Client: My target is a DUF4288 domain-containing protein from Pseudomonadota, possibly just one domain of it. The site combines a helical surface with a neighbouring strand, and the binder is a nanobody.

Target sequence: MKEWYSVKGLFRWYFKSNGKTDRIEERVLLFKASDFDDALNLAEREATKYCALDRKANFSIEPVGWWHAYWIGDEPASGAEVFSRGCETNLEAQAFVRRYYPKSHHGSANKPKRSVS

Starting nanobody: QVQLVESGGGLVQAGGSLRLSCAASGFTVKIDKSAWYRQAPGKEREWVAAILPGSGSTRYADSVKGRFTISRDNAKNTVYLQMNSLKPEDTAVYYCNVLIVLNPRGATRYWGQGTQVTVSA

Consultant: All structures and binding outcomes here are computed predictions, not laboratory measurements. Numbering runs sequentially along each chain, with no antibody scheme, and "the parent" means the best design so far.

Initially, the binder's CDR3 loop pairs with the strand: Arg105, Ala107 and Arg109 form backbone hydrogen bonds with target Trp71, Ala69 and Trp67. Arg109 also makes salt bridges with target Asp37 and Glu44.

Client: In the first round, how would S34N change the interaction with the target?

Consultant: It is predicted to strengthen it. Neither serine nor asparagine at this CDR1 position keeps a target contact, so the effect seems indirect. Binder framework residues Glu44 and Arg45 gain salt bridges with target Arg45 and Glu44, respectively, and binder Trp111 hydrogen-bonds to target Glu44. Binder Lys33 stops packing against target Asp37. S34N is carried forward.

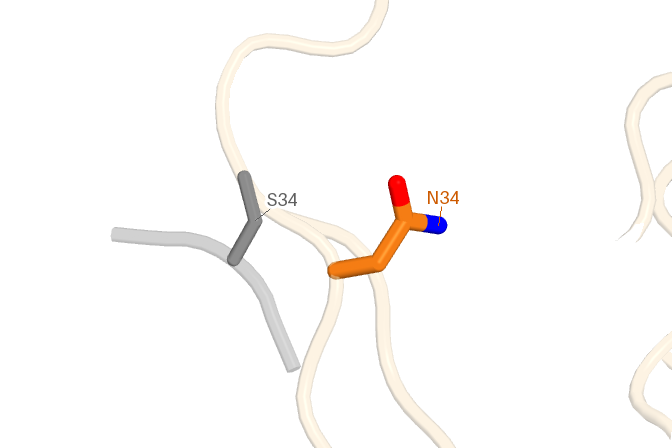
S34N is shown with the old side chain gray and the new one orange; target residues, blue in close-ups, are too distant to appear here. Throughout, dashed lines are the polar contacts of just the one model drawn; the text follows the consensus of the predictions, so the two can differ.

Client: Does L102I make the nanobody bind better?

Consultant: No, predicted binding stays about the same. Both isomers only graze target His68 from CDR3, so moving the branch point probably matters little. The parent stays.

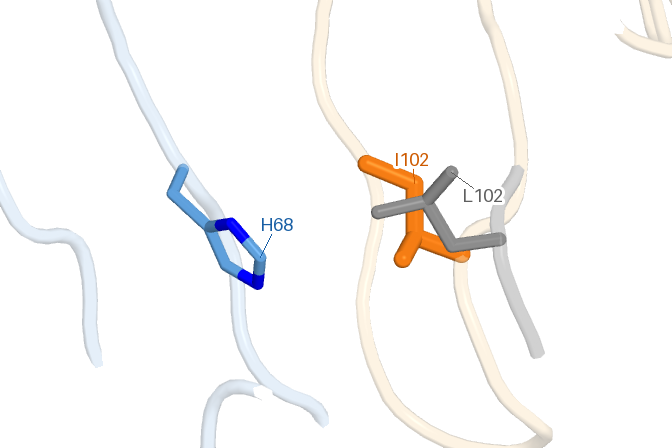
L102I is shown with target His68.

Client: Does L102F/R105S/Y110L retain, exceed or fall short of the parent's binding?

Consultant: It falls short in the prediction. Phe102 settles against target His68, but Ser105 loses arginine's packing with target Trp71 and its side-chain hydrogen bonds to the backbone of target Trp71 and Ile72. Position 110 has no lasting contact either way, while neighbouring Trp111 loses its bond to target Glu44. No single substitution can be blamed.

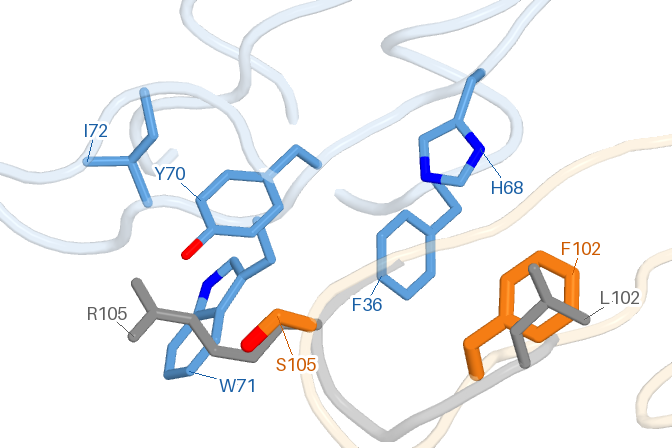
R105S and L102F are shown with target His68, Tyr70, Trp71 and Ile72.

Client: Where does R105L belong: stronger binder, weaker binder or no change?

Consultant: A far weaker binder, as modelled. Leucine keeps the backbone pairing and still lies against target Tyr70 and Trp71, but its side chain cannot hydrogen-bond to the target backbone. Losing all polarity beside this strand may be the cost.

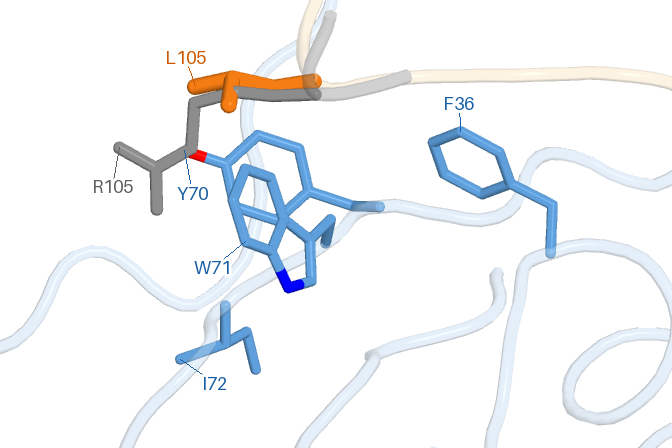
R105L is shown with target Tyr70, Trp71 and Ile72.

Client: Does the G106Y variant bind more tightly than the parent?

Consultant: No; predicted binding is far weaker. Gly106 in CDR3 only brushes target Phe36, His68 and Ala69. With tyrosine, the binder cannot be placed reliably. A bulky ring may suit this stretch of loop poorly, though there are no contacts to confirm that.

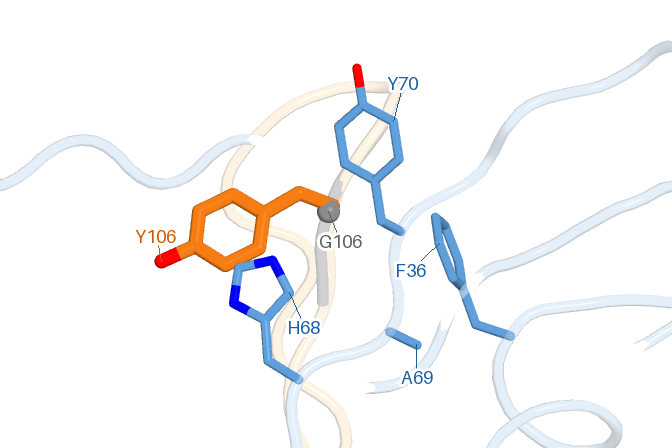
G106Y is shown with target Phe36, His68, Ala69 and Tyr70.

Client: Can you tell me whether R109Y damages the interface?

Consultant: Yes, binding is expected to suffer badly. Arg109 pairs with target Asp37 and Glu44, rests against target Leu40 and hydrogen-bonds to target Asn41. The variant has no dependable binding arrangement, plausibly because neutral tyrosine cannot complement this acidic patch.

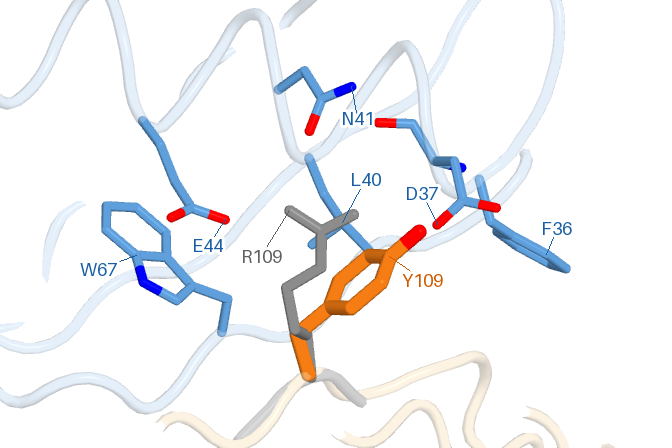
R109Y is laid onto the parent's pose beside target Asp37, Leu40, Asn41 and Glu44.

Client: How would G106W change the interaction?

Consultant: It would weaken it, by prediction. Unlike glycine, tryptophan packs against target His68, Tyr70 and Arg85, and binder Thr108 gains contact with that histidine. However, Arg105 loses its bond to the backbone of target Ile72. The added packing does not pay off, perhaps because the ring strains the loop.

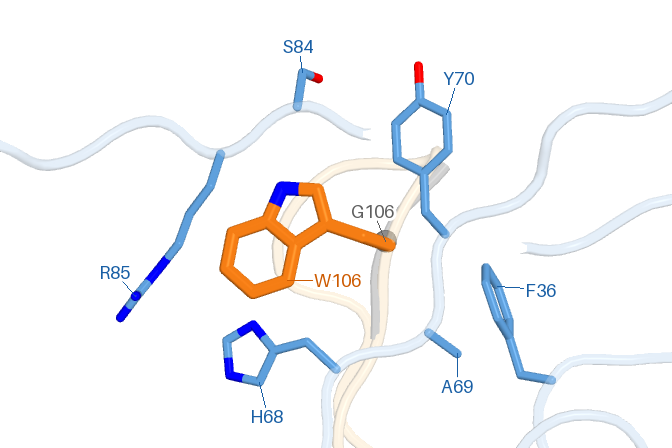
G106W is shown with target His68, Tyr70 and Arg85.

Client: Does V29H/V101I/R105Q improve binding?

Consultant: Yes, computed binding goes up. Position 29 in CDR1 has no stable target contact before or after. Ile101 in CDR3 meets target Phe36, as valine does. Gln105 keeps the backbone pairing and the packing with target Tyr70 and Trp71, but drops arginine's side-chain bonds to the target backbone. The bridge from binder Arg45 to target Glu44 also goes.

These contacts don't explain the gain, and no substitution earns the credit alone. Arginine's extra bonds are evidently dispensable in this combination, which becomes the parent.

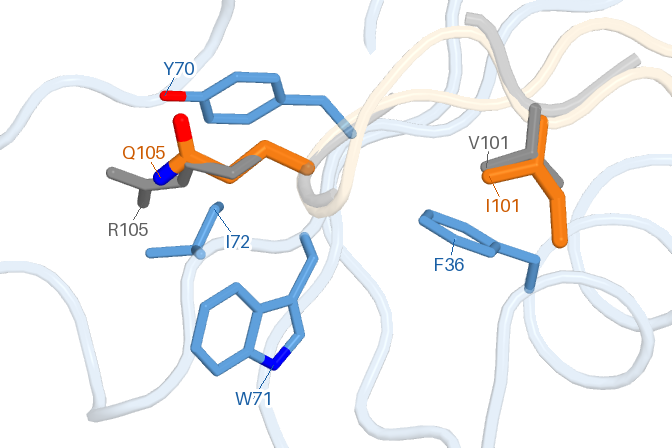
R105Q and V101I are shown with target Phe36, Tyr70 and Trp71.

Client: Does I101L match, exceed or fall short of this parent?

Consultant: Its predicted binding falls short. Leucine still meets target Phe36, and binder Leu99 and Leu102 gain packing. But Ala107 and Thr108 lose hydrogen bonds to target His68, and Thr108 trades packing against target Trp66 for a bond to the backbone of target Trp67. The different branching may rearrange the loop unfavorably.

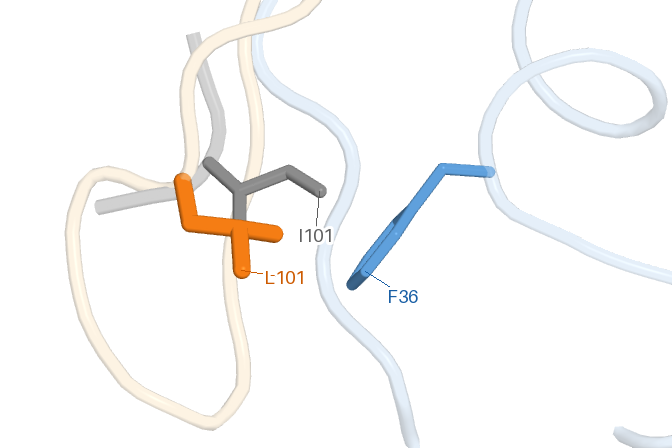
I101L is shown with target Phe36.

Client: How would you classify R109K: stronger, weaker or unchanged?

Consultant: Far weaker, in the prediction. Lysine keeps the contact with target Leu40, the bridge to target Glu44 and the backbone pairing with target Trp67, but loses target Asp37 and Asn41. Binder Glu44 also loses its bridge to target Arg45. Positive charge alone seems insufficient: arginine's broad guanidinium group can engage more partners than lysine's single amine.

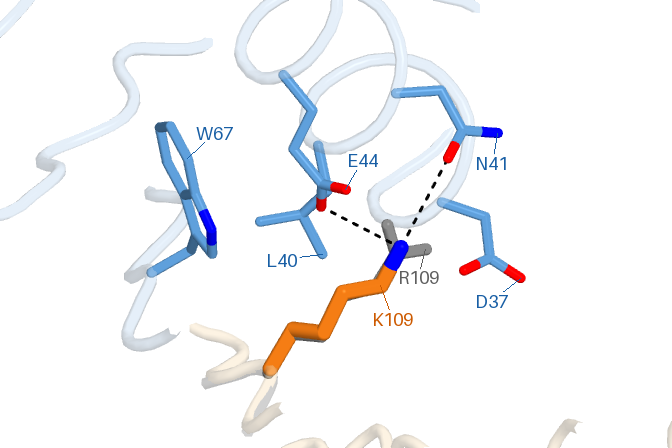
R109K is shown with target Asp37, Leu40, Asn41 and Glu44.

Client: Does G106E bind more tightly than the parent?

Consultant: Yes, it is predicted to bind more tightly. Where glycine offers almost nothing, glutamate hydrogen-bonds to target His68 and packs against it and target Tyr70. Gln105 gains bonds to that tyrosine and the backbone of target Trp71. Ala107 and Thr108 give up their bonds to the histidine, though Thr108 now packs against it. A flexible, polar side chain apparently fits where large rings do poorly. G106E joins the parent.

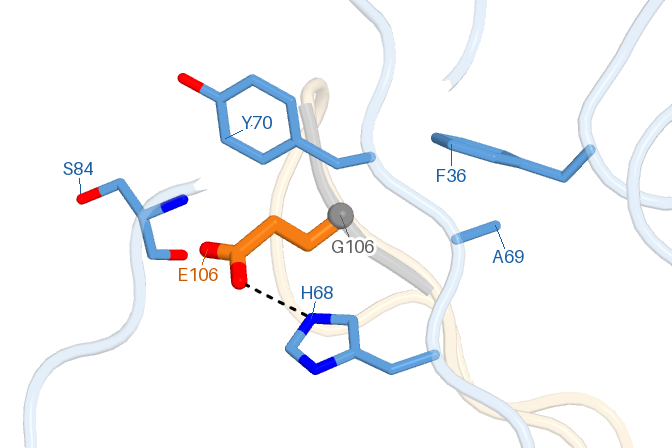
G106E is shown with target His68, Ala69 and Tyr70.

Client: Would L99E/Q105R/Y110L damage the interface?

Consultant: Yes, modelled binding suffers severely, and no reliable placement emerges. In the parent, Leu99 skims target Asp37 and Leu40, Gln105 bonds to the strand, and Tyr110 now packs against and hydrogen-bonds to target Trp66. Glu99 might repel the aspartate, and Leu110 lacks tyrosine's hydroxyl, but the effects cannot be separated.

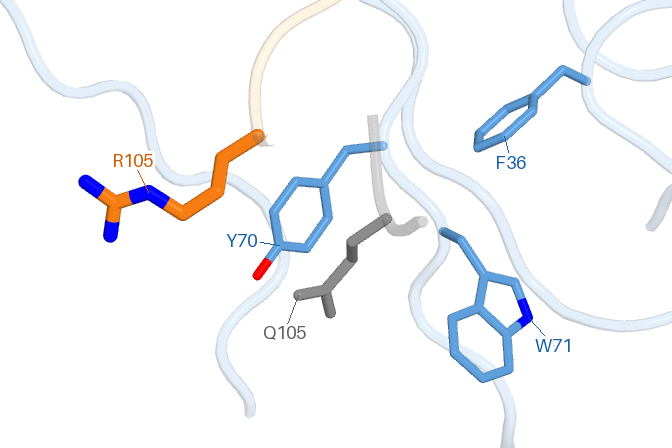
Q105R is laid onto the parent's pose beside target Phe36, Tyr70 and Trp71.

Client: What would R109H do to the interaction?

Consultant: It is expected to weaken it greatly. Arginine's network on the target helix gives way to an uncertain binding arrangement. Histidine is shorter and mostly neutral, so it probably cannot span target Asp37 and Glu44.

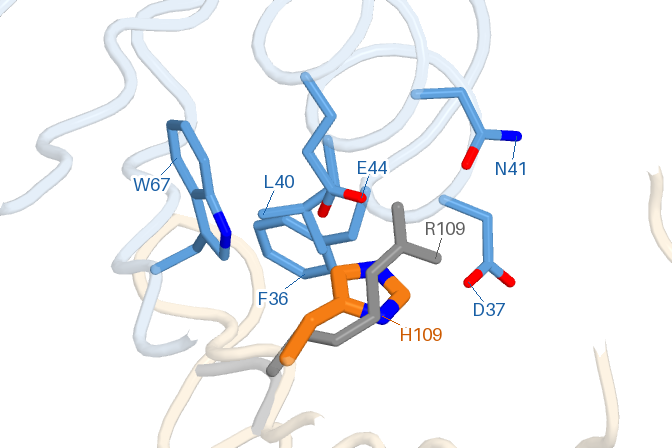
R109H is laid onto the parent's pose beside target Asp37, Asn41 and Glu44.

Client: Does L102G/A107M/T108L make it bind better?

Consultant: No, predicted binding is far worse. Gly102 loses a faint contact with target His68. Met107 preserves alanine's contacts with target Phe36 and Ala69, while Leu108 keeps target His68 but loses target Trp66. The binder shifts, parting Ile101 from target Phe36, breaking Gln105's side-chain bond to target Trp71 and separating binder Glu44 from target Arg45. Extra bulk along the paired strand or a looser loop could be responsible.

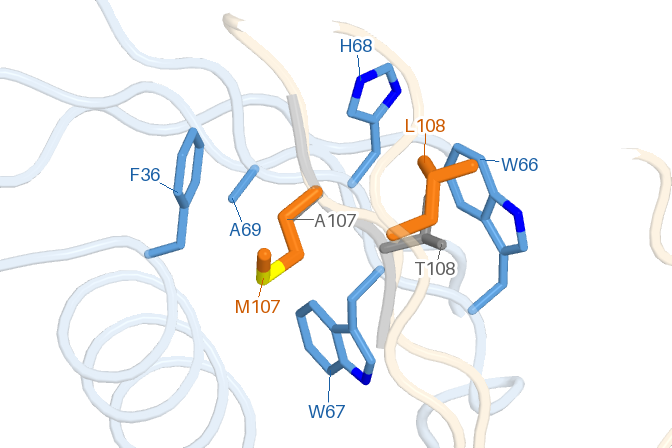
A107M and T108L are shown with target Phe36, Trp66, His68 and Ala69.

Client: Does Y110N retain, exceed or fall short of the parent's binding?

Consultant: It retains it, as computed. Asparagine gives up tyrosine's packing and hydrogen bond with target Trp66, only brushing that residue and target Gly65. Those interactions therefore seem to contribute little. The parent keeps Tyr110.

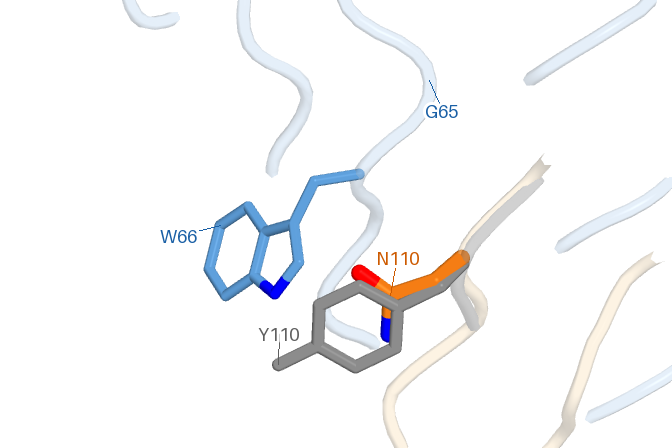
Y110N is shown with target Gly65 and Trp66.

Client: Is L99I a stronger binder, a weaker one or no change?

Consultant: No change is predicted. Isoleucine rests against target Leu40, which leucine only skims, but this hydrophobic contact brings no clear benefit. Leu99 stays.

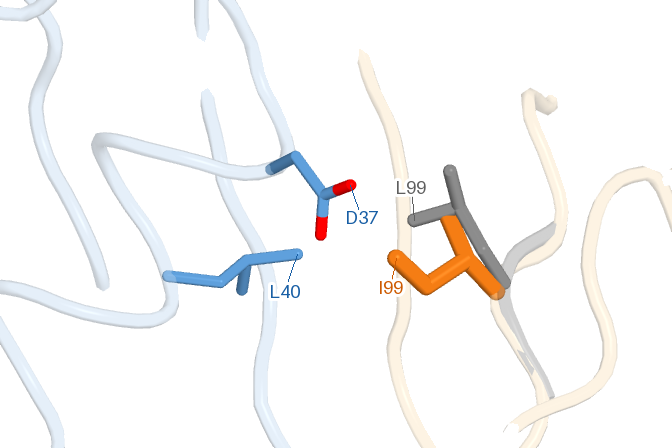
L99I is shown with target Asp37 and Leu40.

Client: Does Q105V/T108N/R109Y bind more tightly than the parent?

Consultant: No; expected binding is far weaker, with no trustworthy placement. Valine cannot make Gln105's side-chain hydrogen bonds, asparagine replaces a threonine nestled against target Trp66 and His68, and tyrosine cannot form Arg109's salt bridges. R109Y is very costly alone in an earlier round, so it may suffice here.

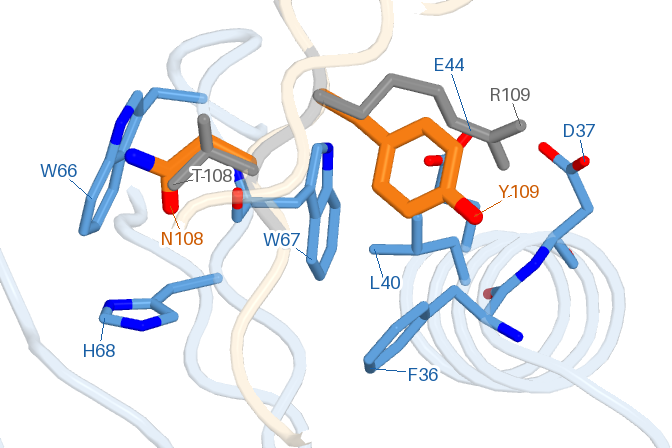
R109Y and T108N are laid onto the parent's pose beside target Asp37, Glu44, Trp66 and His68.

Client: Which design comes out best overall?

Consultant: The one carrying V29H/S34N/V101I/R105Q/G106E. It is predicted to bind far better than the start, with a confidently modelled interface.

Its sequence: QVQLVESGGGLVQAGGSLRLSCAASGFTHKIDKNAWYRQAPGKEREWVAAILPGSGSTRYADSVKGRFTISRDNAKNTVYLQMNSLKPEDTAVYYCNVLIILNPQEATRYWGQGTQVTVSA

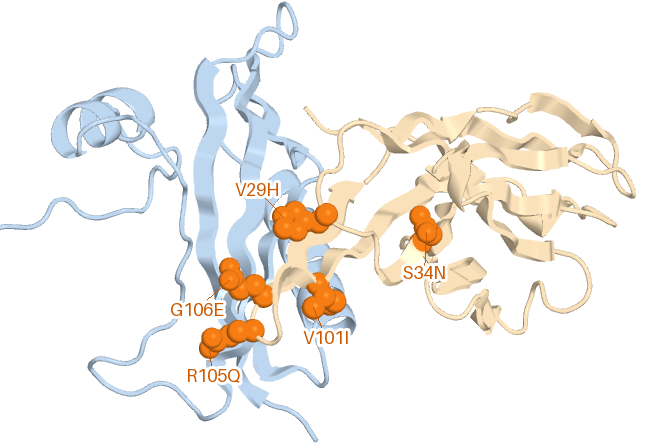
The final complex shows the target in pale blue and the binder in pale orange, with side chains that differ from the start as orange spheres.

Client: So what does this target want from a binder?

Consultant: The predictions favor a CDR3 whose backbone pairs with the target strand through positions 105, 107 and 109. The clearest side-chain preference is Arg109, spanning target Asp37 and Glu44; lysine, histidine and tyrosine all fare far worse. At 106, they favor glutamate against target His68 and Tyr70, and disfavor large aromatics.

Position 101 prefers isoleucine to leucine against target Phe36. Position 105 appears to suit a long polar side chain, glutamine or arginine, rather than leucine. Small Ala107 and Thr108 are worth keeping, and an acid at 99 is worth avoiding, though that evidence comes only from combined substitutions.

Asn34 seems to help indirectly, while binder Lys33, Glu44 and Trp111 add contacts with the target helix. Positions 99, 102 and 110 tolerate the single substitutions tried, without predicted gain.